How can an antibody cover exposed hydrocarbon without stranding the charges and backbone polar groups beside it? That is the problem posed by a helix and nearby loops on a DUF5007 domain-containing protein from Porphyromonadaceae. All structures and binding outcomes here are predictions, with no affinity measurements behind them.

Target: MKQFIIIIGICVVGLYGCHDMKIGYLKTDKAEYSPASMEVRRELNPYREPDRTILKTGADWASAEIGGVLGTNPIMYSLEGVRATDGGDAELFKEQVRVIGGGRVYFPSKDIKAPNGTYVLTIRVSNDSYTAVLKDVFTVVIKEK

Starting antibody Fv: VH: EVQLVESGGGLVQPGGSLRLSCAASEFTISDYPMSWVRQAPGKGLEWVSVIYKKDHTYYADSVKGRFTISRDSSKNTLYLQMNSLRAEDTAVYYCARLNGEFVLEYWGQGTLVTVSS VL: DIQMTQPPSPLFASVGDRVTITCRASQSINNYLAWYQQKPGKAPKLLIYKASTLQSGVPSRFSGSGSETEFTLTISSLQPDDFATYYCQQYRIMPPTFGQGTKVEIK

Numbering is sequential along each chain. Binder residues are marked VH or VL; unmarked residues are the target's.

Q: In CDR-H2, VH Lys53 makes a backbone hydrogen bond with Leu55 and touches Lys56 and Thr57. In CDR-H3, the VH Gly100 backbone bonds to Arg52 and Lys56. Does VH p.Lys53Trp/p.Gly100Asp make the binder stick better in the model?

A: Yes, predicted binding improves, and both mutations stay. The tryptophan lies against Leu55 and Lys56, and the aspartate keeps the backbone bond to Arg52. Added nonpolar cover may outweigh two salt bridges lost elsewhere, but neither mutation can be credited alone.

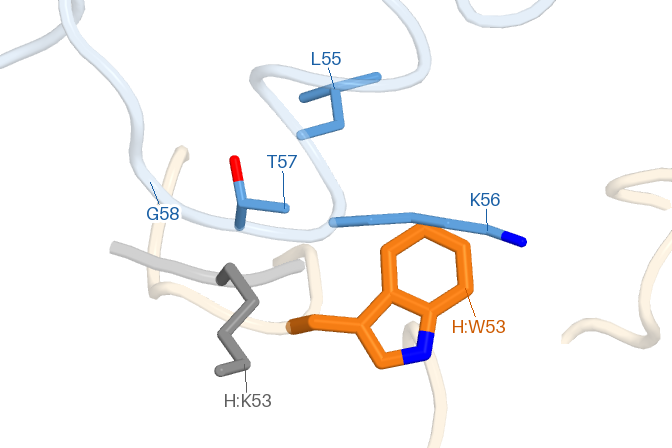
VH p.Lys53Trp beside Leu55, Lys56 and Thr57, with the old side chain gray, the new orange and the target blue. Here and below, any dashes link polar atoms that lie close in one sampled model; only those that persist from model to model count as bonds in the text.

Q: VH Tyr58 hydrogen-bonds to the Arg42 and Leu44 backbone and contacts Glu43; VL Arg92 grazes Asn45. Any predicted binding penalty from VH p.Tyr58Arg/VL p.Arg92Ser?

A: Yes, a large one. No reliable pose emerges. Losing the tyrosine's bonds is a plausible cause, though the VL mutation may contribute.

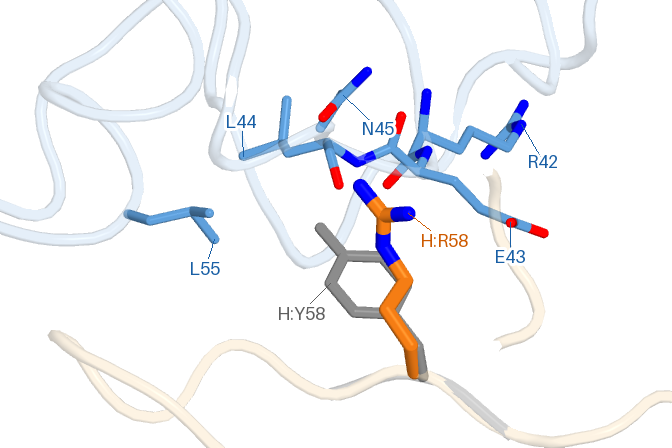
VH p.Tyr58Arg overlaid on the earlier pose, near Arg42, Glu43 and Leu44.

Q: VH His56 sits among Leu44, Ile54, Leu55 and Lys110 and hydrogen-bonds to Ser109; VL Tyr32 rests against Tyr47. Would swapping the running best for VH p.His56Ile/VL p.Tyr32Met improve predicted binding?

A: No, a major predicted setback, with no dependable pose. Both positions lose a ring and a polar group, and either loss could matter.

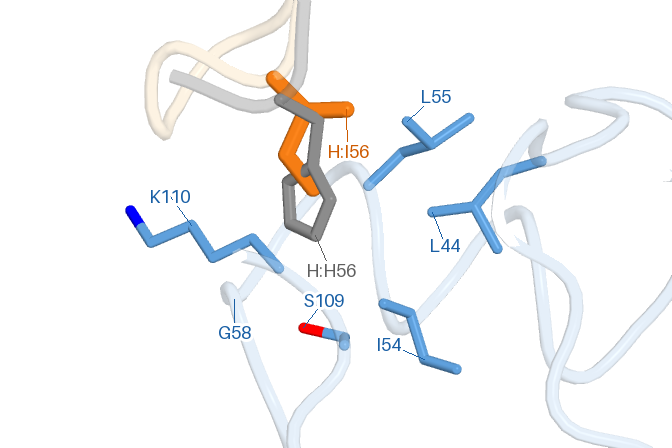
VH p.His56Ile near Leu44, Leu55 and Ser109.

Q: VH Lys54 touches Thr57 and Gly58, and its backbone bonds to Lys110. What's the verdict on VH p.Lys54Arg?

A: Unfavourable, with much weaker predicted binding and no trustworthy pose. The charge is unchanged, so arginine's broad, flat tip may be the difficulty.

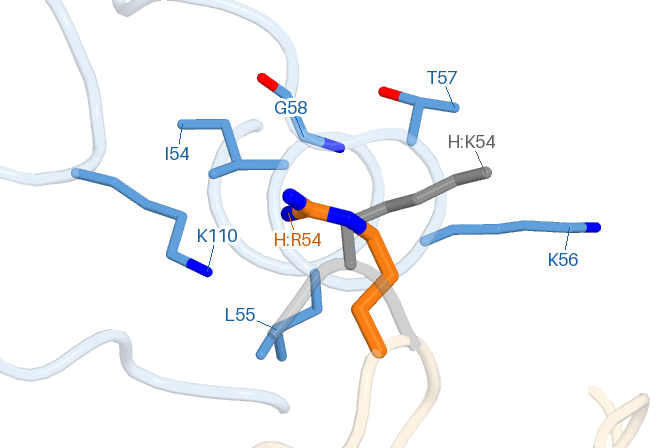
VH p.Lys54Arg near Thr57, Gly58 and Lys110.

Q: VH Asp55 only brushes Lys110, and the VH Glu101 backbone bonds to Tyr47. Is VH p.Asp55Gly/p.Glu101Asp best sorted as stronger, weaker or unchanged?

A: Stronger, as predicted, and both mutations carry forward. Their contacts stay the same, while VH Lys54 now reaches Lys56. Glycine may ease the CDR-H2 turn, but the contacts explain little.

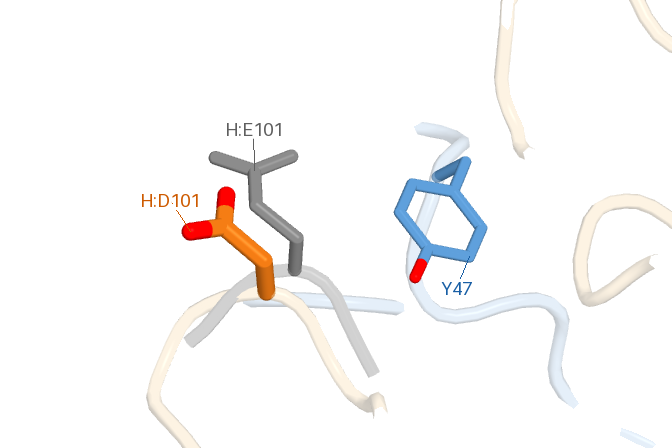
VH p.Glu101Asp beside Tyr47.

Q: VH His56 contacts Ile54, Leu55 and Lys110 and bonds to Ser109. Is VH p.His56Arg predicted to bind more poorly than the running best?

A: Yes, it is a poorer binder in the model. Arginine reaches Leu44, Leu55 and the Ser109 backbone but gives up Ile54 and Lys110, and VH Tyr58 loses its Arg42 bond. A long cation probably fits less well than the compact ring.

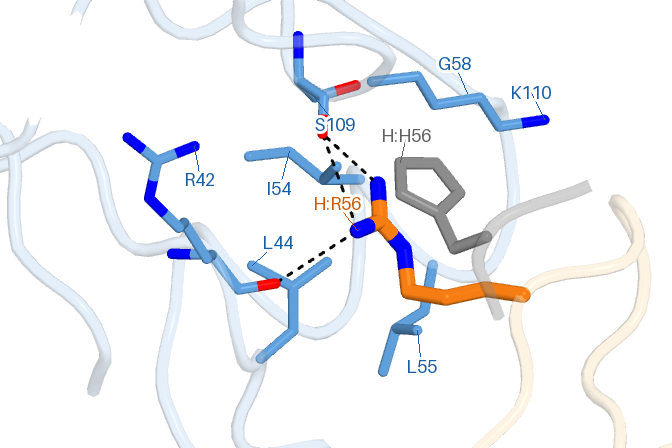
VH p.His56Arg among Leu44, Ile54, Leu55, Ser109 and Lys110.

Q: VH Trp53 covers Leu55 and Lys56, while VH His56 sits between the helix and Ser109. Does VH p.Trp53Ala/p.His56Tyr help the binder stick?

A: No, predicted binding worsens. Alanine makes no lasting contact, whereas tyrosine keeps the histidine's partners and adds Leu44 and Gly58. CDR-H3 gains salt bridges to Arg52 and Lys56, apparently too little to offset one or both mutations.

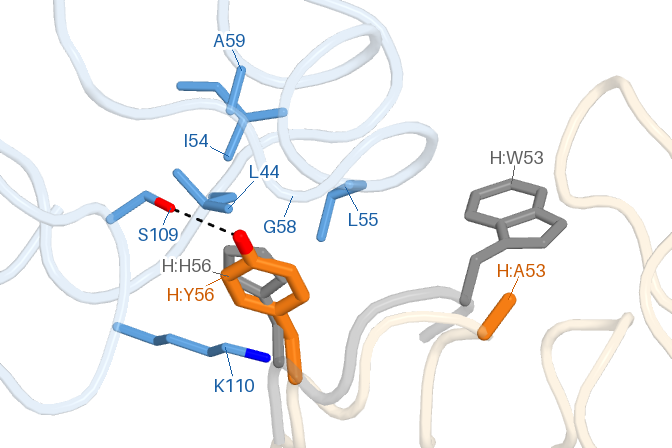
VH p.Trp53Ala/p.His56Tyr with Leu44, Ile54, Leu55 and Ser109.

Q: VH His56 still touches Ile54, Leu55, Ser109 and Lys110. Any penalty from VH p.His56Ala?

A: Yes, a heavy predicted penalty. Alanine scarcely reaches Leu55, and the VH Tyr58 bond to Arg42 disappears. A methyl group presumably leaves the space unfilled, and it cannot bond to Ser109.

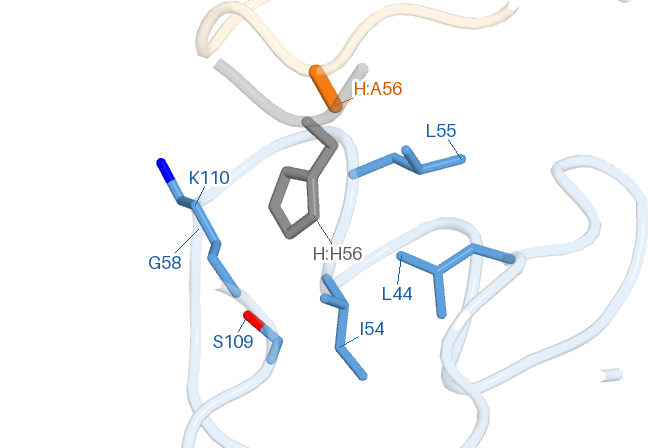
VH p.His56Ala near Ile54, Leu55, Ser109 and Lys110.

Q: VH Lys54 lies along Lys56, Thr57 and Gly58, its backbone bonded to Lys110. Would swapping in VH p.Lys54Gly improve on the running best?

A: Yes, a predicted improvement, and it is kept. Glycine retains the Lys110 bond and adds a backbone-to-backbone bond with Leu55, while VH His56 gains Gly58. Removing the side chain probably lets the loop settle against the helix.

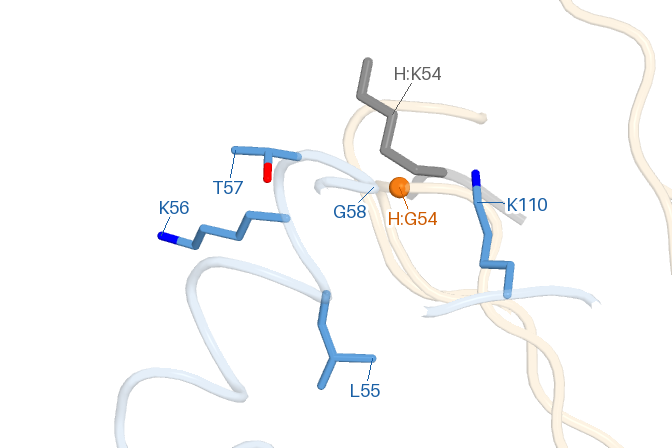
VH p.Lys54Gly beside Leu55, Thr57 and Lys110.

Q: VH His56 now contacts Leu44, Ile54, Leu55, Gly58 and Lys110 and bonds to Ser109. What's the verdict on VH p.His56Tyr alone?

A: Unfavourable, with far weaker predicted binding. Tyrosine keeps every partner, so its own contacts do not explain the drop. The larger ring may nudge VH Tyr58, which loses its Arg42 bond.

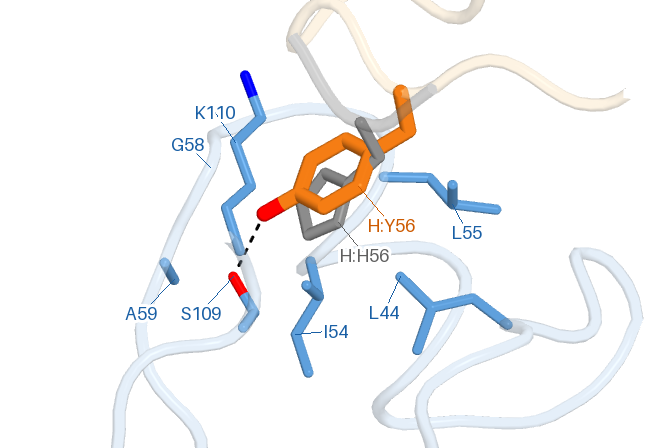
VH p.His56Tyr among Leu44, Ile54, Leu55, Gly58 and Ser109.

Q: VH Tyr52 lies against Pro46 and Leu55. Which bin suits VH p.Tyr52Leu: stronger, weaker or no change?

A: Much weaker, by prediction, and the model cannot place it confidently. Hydrophobicity alone seems insufficient; a flat ring may be needed to span those two residues.

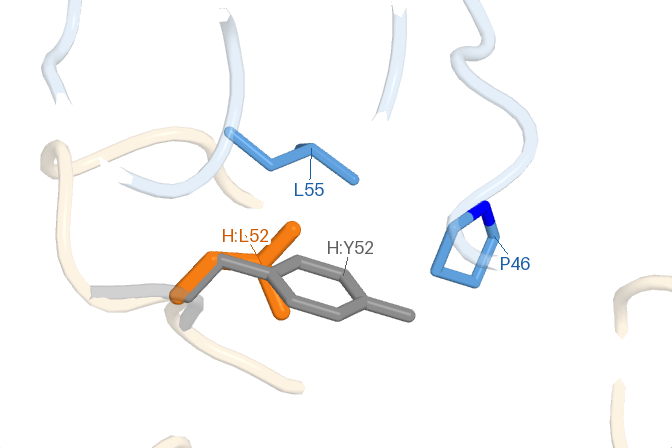
VH p.Tyr52Leu overlaid on the earlier pose, beside Pro46 and Leu55.

Q: The VH Gly54 backbone bonds to Leu55 and Lys110. Is VH p.Gly54Asn a poorer binder than the running best in the model?

A: Yes, far poorer as predicted, with no convincing pose. Asparagine's short, branched side chain may crowd a spot that flexible lysine could accommodate.

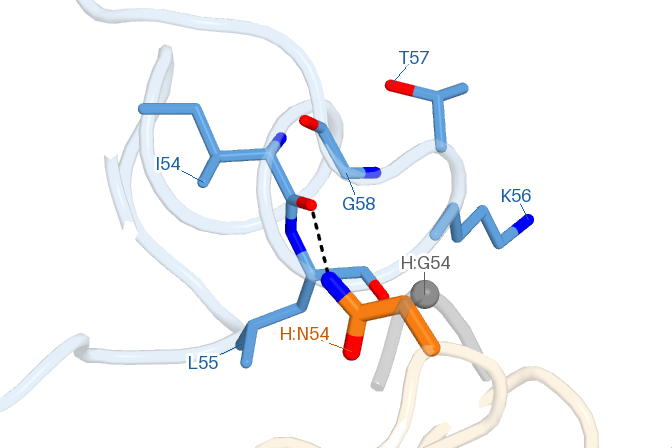
VH p.Gly54Asn near Leu55, Lys56 and Thr57.

Q: VH Phe102 contacts Pro46, Tyr47 and Arg52. Does VH p.Phe102Met make the binder stick better?

A: Yes, predicted binding improves, making this the running best. Methionine keeps Pro46 and Tyr47 but releases Arg52, which now meets VH Trp53 and bonds to the VH Asp100 backbone. The slimmer, flexible side chain may give Arg52 room to reach them.

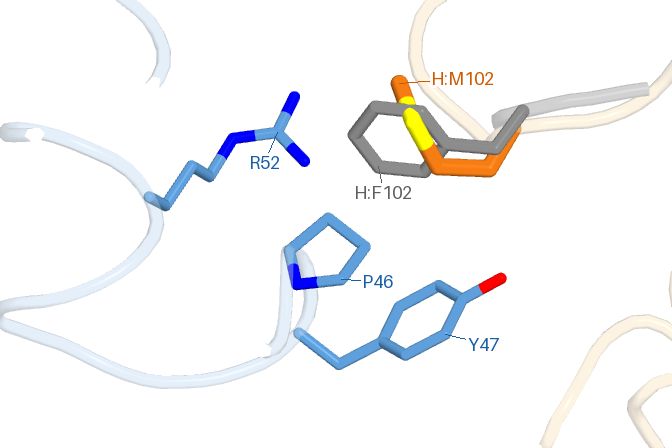
VH p.Phe102Met beside Pro46, Tyr47 and Arg52.

Q: VH Tyr58 touches Glu43 and bonds to the Arg42 and Leu44 backbone; the VH Asp100 backbone bonds to Arg52. Any penalty from VH p.Tyr58Asp/p.Asp100Thr?

A: Yes, a large predicted one. Threonine preserves the Arg52 bond, but the new aspartate loses the tyrosine's bonds and puts negative charge near Glu43. That is the likelier culprit, though this trial does not isolate it.

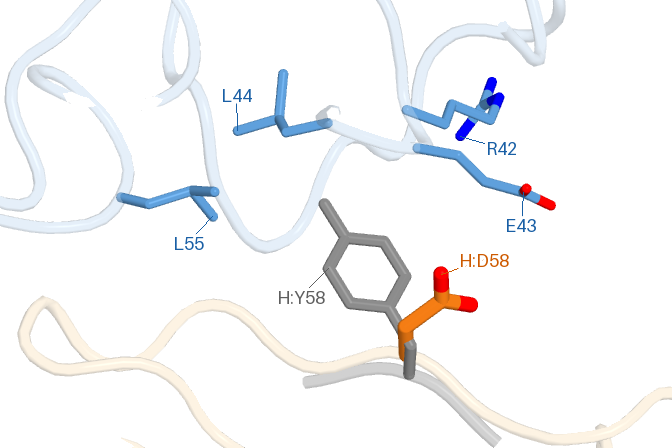
VH p.Tyr58Asp near Arg42, Glu43 and Leu44.

Q: VH Gly54 holds Leu55 and Lys110 through its backbone. Would swapping the running best for VH p.Gly54Arg be an improvement?

A: No, a severe predicted setback. Arginine keeps the Lys110 bond, touches Thr57 and Gly58 and bonds to the Lys56 backbone, but the Leu55 bond goes. Its bulk probably disturbs the loop's close fit.

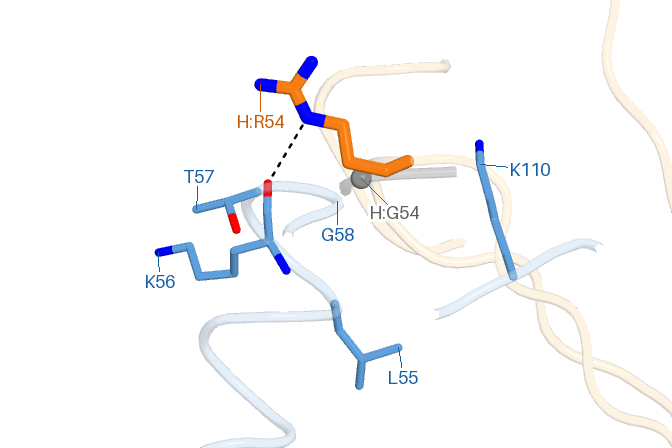
VH p.Gly54Arg along Leu55, Lys56, Thr57 and Gly58.

Q: VH Tyr52 covers Pro46 and Leu55, and VL Tyr32 meets Tyr47. What's the verdict on VH p.Tyr52Ile/VL p.Tyr32Gly?

A: Unfavourable, with much weaker predicted binding. Isoleucine keeps both partners, but glycine makes no steady contact, the pose shifts, and VH Gly54 loses both backbone bonds. Either missing ring could be responsible.

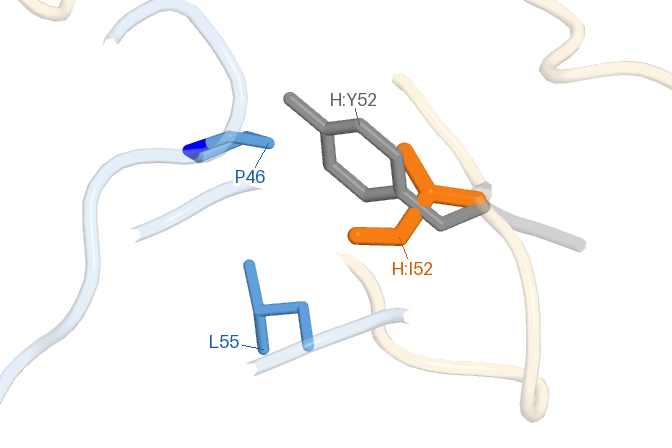
VH p.Tyr52Ile near Pro46 and Leu55, with the old binder overlaid on the new pose.

The overall best carries VH p.Lys53Trp/p.Lys54Gly/p.Asp55Gly/p.Gly100Asp/p.Glu101Asp/p.Phe102Met, with VL unchanged. It is predicted to bind far better than the start, through a confidently modelled interface.

Final design: VH: EVQLVESGGGLVQPGGSLRLSCAASEFTISDYPMSWVRQAPGKGLEWVSVIYWGGHTYYADSVKGRFTISRDSSKNTLYLQMNSLRAEDTAVYYCARLNDDMVLEYWGQGTLVTVSS VL: DIQMTQPPSPLFASVGDRVTITCRASQSINNYLAWYQQKPGKAPKLLIYKASTLQSGVPSRFSGSGSETEFTLTISSLQPDDFATYYCQQYRIMPPTFGQGTKVEIK

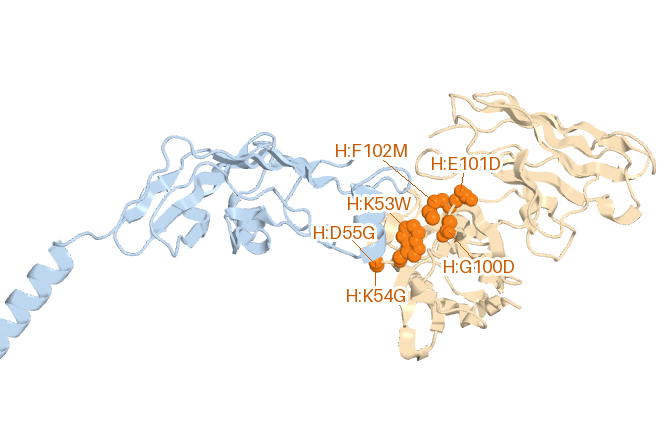
The final complex, target pale blue and binder pale orange, with side chains that differ from the start as orange spheres.

The predictions favour a closely fitted CDR-H2: an aromatic VH Tyr52 over Pro46 and Leu55, VH Gly54 for backbone bonding to Leu55 and Lys110, and the compact, polar ring of VH His56 reaching Ser109. On the Pro46 and Tyr47 patch, they prefer flexible VH Met102 to phenylalanine.

VH Trp53 against the helix, VH Tyr58 bonded to the Arg42 and Leu44 backbone, and VL Tyr32 against Tyr47 also look useful, although none is tested alone. Backbone bonds from VH Asp100 to Arg52 and VL Tyr91 to Tyr47 round out the interface.

The predictions disfavour arginine or asparagine at VH 54, every tested replacement of VH His56, aliphatic residues at VH 52, and probably charge at VH 58. Despite the site's many charges, they appear to reward shape and backbone hydrogen bonds more than salt bridges.